Sequence variants of an antibody Fv directed against the UPF0102 protein GGQ98_001328

The target was the UPF0102 protein GGQ98_001328 from Alphaproteobacteria, possibly a single domain of it: MKRQAAERHGRRAERIAALWLKLKGYRILGQRIRTPAGEIDIVARRGRLLAFVEVKARNSDLDASAALEPARLRRVTRAANLVLGRYIAGCDGARIDALVISKGRLPRHFEGVVDGDWA

The starting antibody Fv had the following sequence: VH: QVQLQQSGPRLVRPSQTLSLTCAISGDSVTSRYATWSWIRQSPSRGLEWLGRTFYYGRWHNDYAVSVKSRITVNPDTSRNQFTLQLNSVTPEDTALYYCARGSIGVNRPASINFEYWGQGTLVTVSS VL: QSALTQPASVSGSPGQSITISCTGTSSEFGYGNFVNWYQQHPDKAPKVLLYEVSKRPSGVSSRFSGSKSGNTASLTISGLQAEDQADYHCSSTSNDRGRVFGGGTKLTVL

Residues were numbered sequentially along each chain shown, without an antibody numbering scheme. All structures, and the effect of every mutation, were inferred from computational prediction rather than measured.

The site combined a helical patch around target L84 and G85, the loop and strand from I88 to R95, the segment from R46 to L49, and the C-terminal tail. In the starting model, CDR-H2 lay against the helix and target I88, while CDR-H3 paired with the backbone of target D92 and A94 and reached the tail. Heavy-chain R52 and light-chain R99 formed salt bridges with target D92, and the light-chain loops covered target R46 to R48. Each mutant was compared with the parent sequence, meaning the best design at that point.

1. Heavy-chain N107->V, in CDR-H3, was computed to be neutral and was not retained. The asparagine had hydrogen-bonded to the backbone of target A94 and V114 and rested against W118, whereas valine only grazed target A119. Elsewhere, heavy-chain Y33 lost its packing against target A119 and light-chain F34 met target D92, a gain that may have offset the losses.

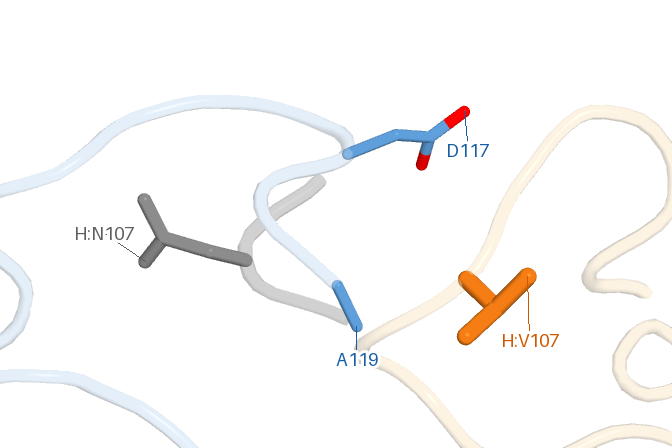
Heavy-chain N107->V near target D117 and A119, with the old binder laid onto the new pose, the old side chain gray, the new one orange and target residues blue. Dashes in these pictures mark polar contacts in a single prediction; the description keeps to bonds found in a majority of the models.

2. Heavy-chain N107->T was also computed to be neutral, leaving the parent sequence unchanged. Threonine kept the contact with target W118 but not the hydrogen bonds, and light-chain F34 again reached target D92. Together with the valine mutant, this suggested that those bonds were dispensable.

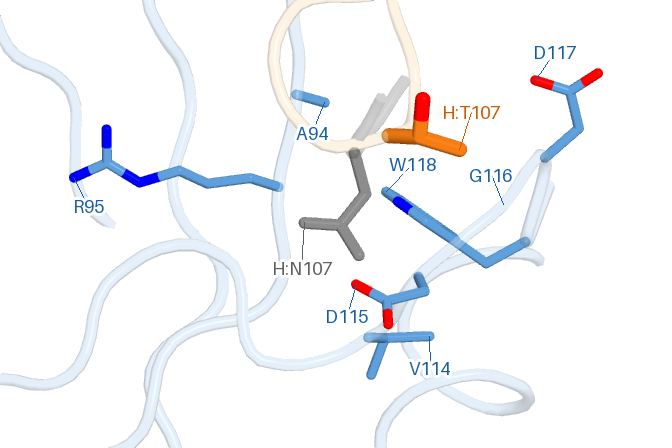
Heavy-chain N107->T with target A94, R95 and V114 to W118.

3. Heavy-chain G105->P, in CDR-H3, made no appreciable computed difference and was set aside. The backbone hydrogen bond with target A94 survived, but that with D92 disappeared, consistent with proline lacking an amide hydrogen. Heavy-chain D62 also lost its bond to target G90. New packing of heavy-chain Y56 on target I88 and light-chain F34 on target D92 may have compensated.

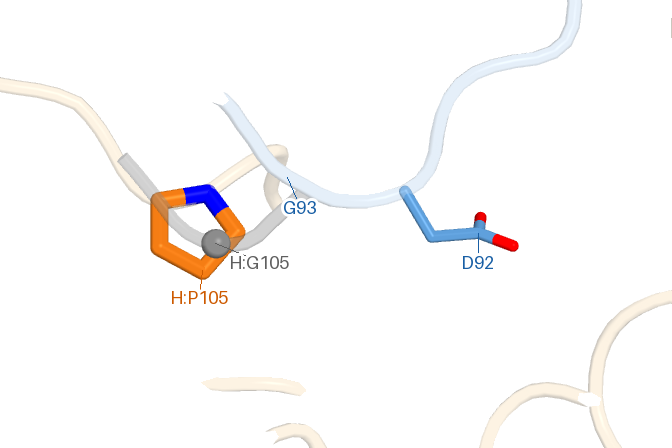
Heavy-chain G105->P beside target D92 and G93.

4. Light-chain F34->Q, in CDR-L1, was computed to be unfavorable and was discarded. Phenylalanine had made only marginal contact with target L49, and the mutant could not be placed reliably on the target. So slight a contact did not explain the penalty.

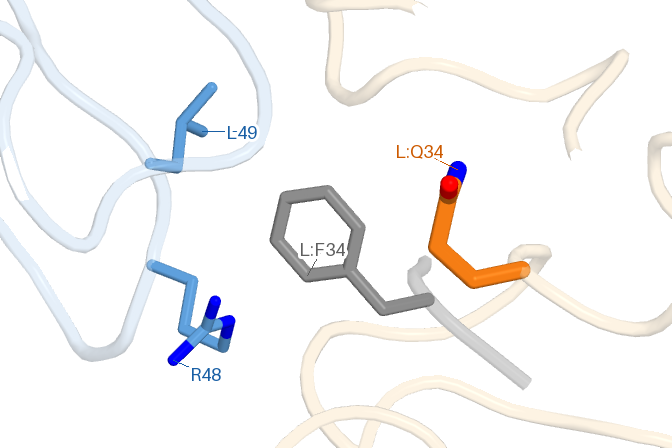
Light-chain F34->Q beside target R48 and L49.

5. For light-chain R99->E, in CDR-L3, the computed effect was unfavorable, so arginine stayed. It had formed a salt bridge with target D92, and the mutant had no well-defined binding mode. Reversing the charge probably replaced that attraction with repulsion between carboxylates.

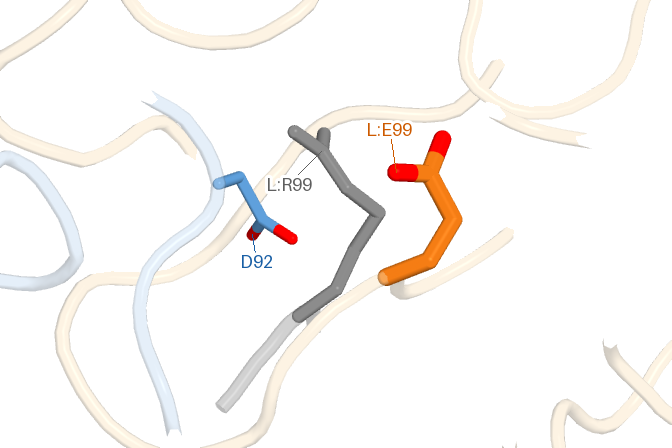
Light-chain R99->E with target D92.

6. Light-chain Y31->H, in CDR-L1, was computed to be neutral and was not adopted. Tyrosine had lain against target R46 and G47, while histidine contacted only R46. A smaller ring apparently sufficed to cover the arginine side chain.

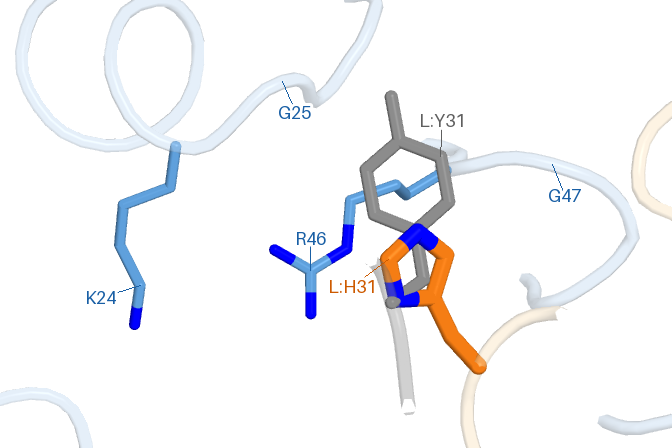
Light-chain Y31->H with target K24, G25, R46 and G47.

7. The CDR-L1 mutation light-chain G30->Y was computed to be unfavorable and was dropped. Glycine had made no consistent contact with the target, and the position of the mutant was uncertain, so the contacts offered no explanation. The loop may have needed the small size or backbone freedom of glycine.

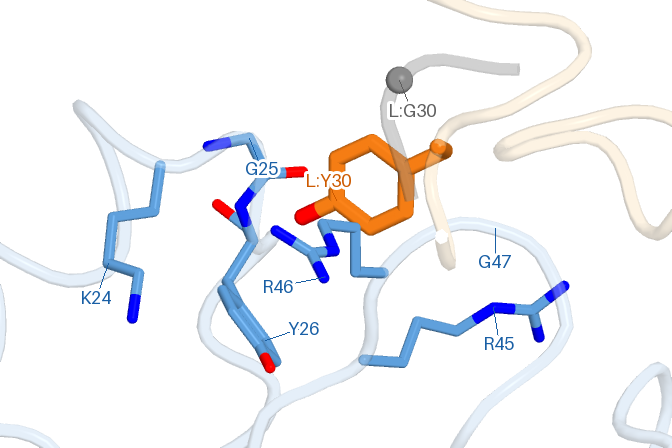
Light-chain G30->Y laid onto the earlier design's pose, near target K24 to Y26 and R45 to G47.

8. Heavy-chain R108->K, in CDR-H3, had a neutral computed effect, and the parent sequence stood. Packing of the arginine against target D117 gave way to glancing contacts with target D115, G116 and D117. Both side chains kept a positive charge near this acidic stretch, which may explain the tolerance.

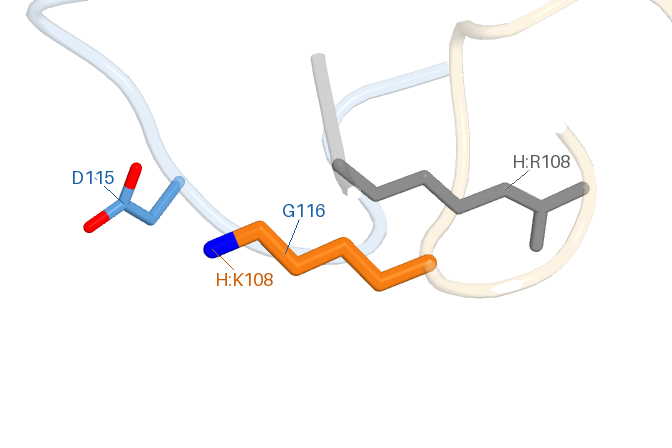
Heavy-chain R108->K near target D115 and G116, with the old binder laid onto the new pose.

9. Light-chain G98->E, in CDR-L3, was computed to be strongly unfavorable and was rejected. Glycine had just brushed target R48, and no dependable complex emerged for the mutant. Although glutamate might have been expected to pair with that arginine, it may instead have crowded the interface or distorted the loop that presented light-chain R99.

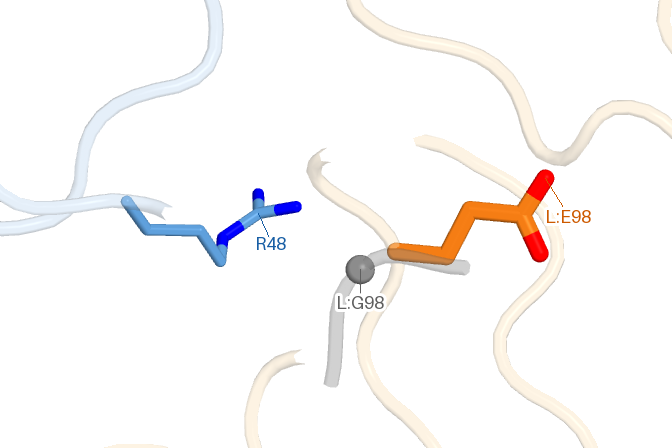
Light-chain G98->E beside target R48.

10. Light-chain F34->A was computed to be neutral and was not kept. The faint contact with target L49 vanished, and alanine formed no stable replacement. The phenyl ring therefore seemed to contribute little, and the earlier penalty more likely arose from introducing glutamine than from removing the ring.

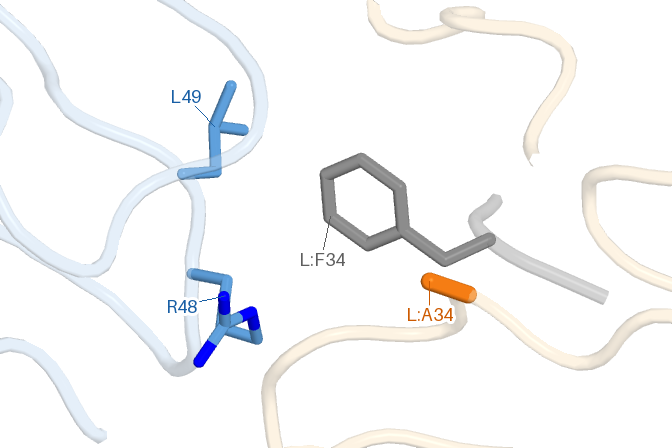
Light-chain F34->A with target R48 and L49.

11. Light-chain F34->W was computed to be favorable, and this mutant became the parent sequence. Where phenylalanine had scarcely reached target L49, tryptophan packed against target R48, L49, D92 and G93, although heavy-chain D62 lost its hydrogen bond to the backbone of target G90. The larger indole apparently spanned a surface that phenylalanine, alanine and glutamine could not fill.

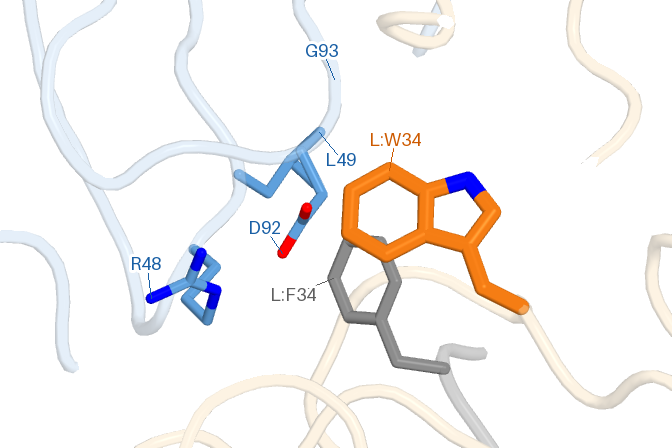
Light-chain F34->W with target R48, L49, D92 and G93.

12. In CDR-L3, light-chain T93->S was computed to be favorable and joined light-chain W34 in the parent sequence. Threonine had rested against target R48 and D92. Serine gave up the former contact but kept the latter and added a hydrogen bond to target D92. Removing the methyl group probably let the hydroxyl turn toward the carboxylate.

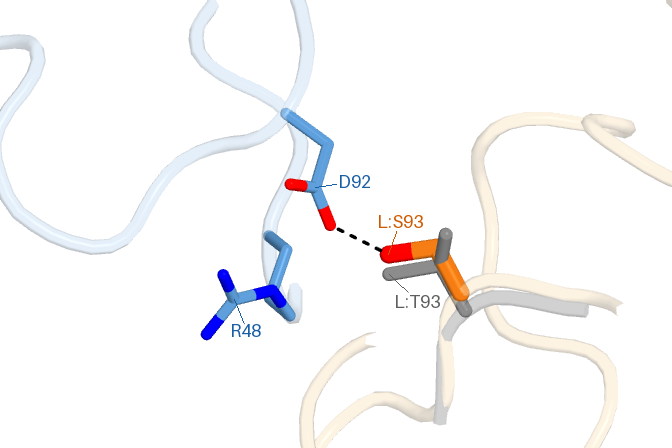
Light-chain T93->S beside target R48 and D92.

13. Light-chain N95->G, in the same loop, was computed to be unfavorable, so asparagine remained. Its packing against target G47 was reduced to slight contact with target G47 and R48, and light-chain Y31 also lost contact with target G47. Heavy-chain Y33 gained packing on target D117, as did light-chain S93 on target R48, but these apparently did not make up for uncovering target G47.

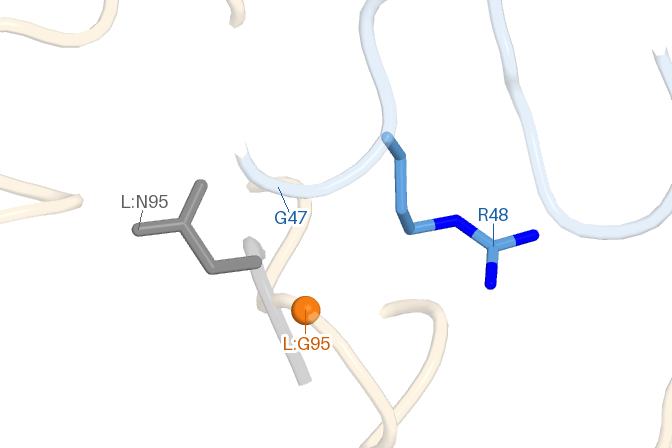
Light-chain N95->G with target G47 and R48.

14. The computed effect of heavy-chain Y56->I, in CDR-H2, was favorable, and the mutation was carried forward. Tyrosine had contacted target L84 and I88 in the parent sequence, whereas isoleucine sat against target L84 and G85. Heavy-chain R32 and Y33 gained hydrogen bonds to target N81, and light-chain Y31 reached target L49, while heavy-chain V106 left target A119. The compact aliphatic side chain may have allowed CDR-H1 to settle closer to the helix.

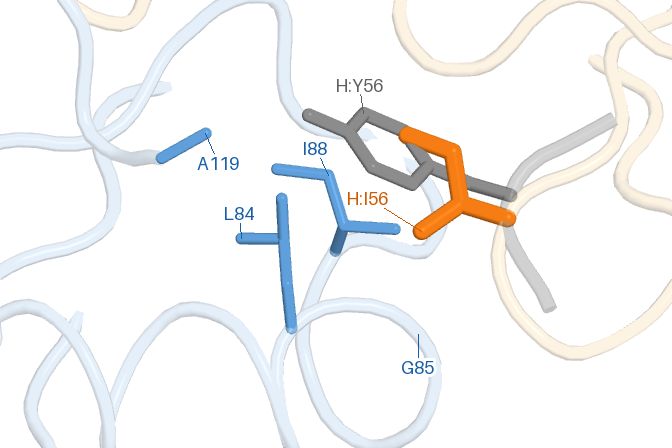
Heavy-chain Y56->I with target L84, G85, I88 and A119.

15. Heavy-chain R108->K, now made in the updated parent sequence, was again computed to be neutral and was left out. Arginine had only skimmed target G116 and D117, while lysine lay against target G112 and hydrogen-bonded to its backbone. The added bond brought no evident benefit, perhaps because this position was peripheral and flexible.

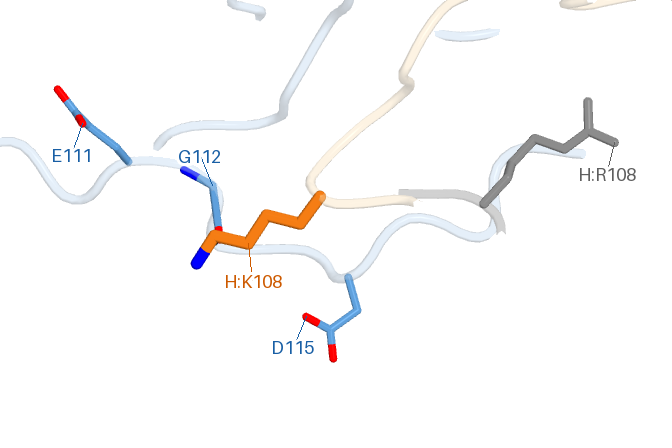
Heavy-chain R108->K near target E111, G112 and D115, with the old binder laid onto the new pose.

16. Light-chain Y31->R was computed to be unfavorable, and tyrosine was retained. The ring had covered target R46, G47 and L49. Arginine gained a salt bridge with target E111, but of the former partners it kept only R46, bringing like charges together. Heavy-chain D62 lost its salt bridge with target R48, and heavy-chain H60 its contact with target A89. Repulsion and these losses probably outweighed the gains, which included contacts from heavy-chain D62 to target G90 and from heavy-chain N107 to target A94 and V114. The earlier tolerance of histidine, a largely uncharged ring, fitted this reading.

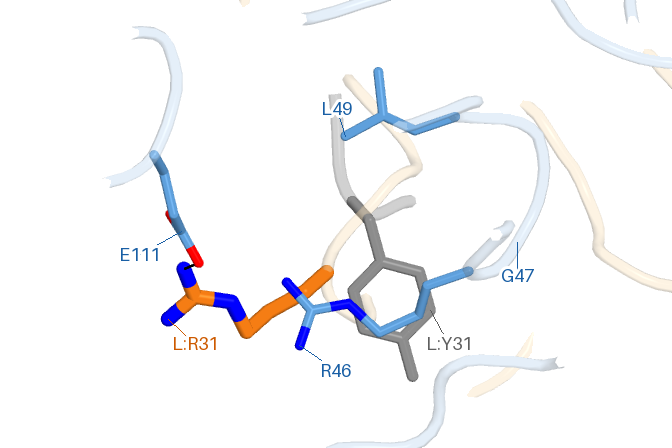
Light-chain Y31->R with target R46, G47, L49 and E111.

The best design of the series combined light-chain F34->W, light-chain T93->S and heavy-chain Y56->I. It was computed to be far more favorable than the start, and its interface was predicted with confidence. Its sequence was: VH: QVQLQQSGPRLVRPSQTLSLTCAISGDSVTSRYATWSWIRQSPSRGLEWLGRTFYIGRWHNDYAVSVKSRITVNPDTSRNQFTLQLNSVTPEDTALYYCARGSIGVNRPASINFEYWGQGTLVTVSS VL: QSALTQPASVSGSPGQSITISCTGTSSEFGYGNWVNWYQQHPDKAPKVLLYEVSKRPSGVSSRFSGSKSGNTASLTISGLQAEDQADYHCSSSSNDRGRVFGGGTKLTVL

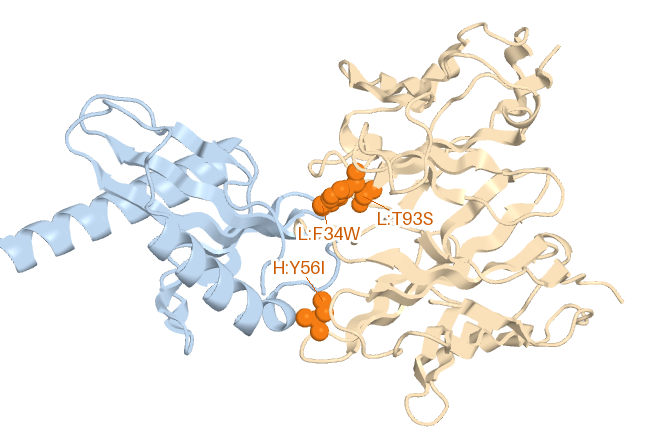
The whole final complex, with the target pale blue, the binder pale orange and the side chains that differ from the start as orange spheres.

Overall, the predictions favored a binder organized around target D92, with salt bridges from heavy-chain R52 and light-chain R99, a small hydroxyl side chain at light-chain position 93 and a large aromatic one at light-chain position 34. At the target helix they preferred a compact hydrophobic residue at heavy-chain position 56, accompanied by hydrogen bonds from heavy-chain R32 and Y33 to target N81. Heavy-chain F54, H60 and I104 covered target I88, and heavy-chain D62 paired with target R48, although these positions were never varied. Target R46 and G47 were best served by an uncharged ring at light-chain position 31 and asparagine at light-chain position 95, while heavy-chain positions 105, 107 and 108 tolerated the substitutions tried. The predictions disfavored glutamate at light-chain position 99 and especially 98 and, in the same chain, tyrosine at 30, arginine at 31, glutamine at 34 and glycine at 95.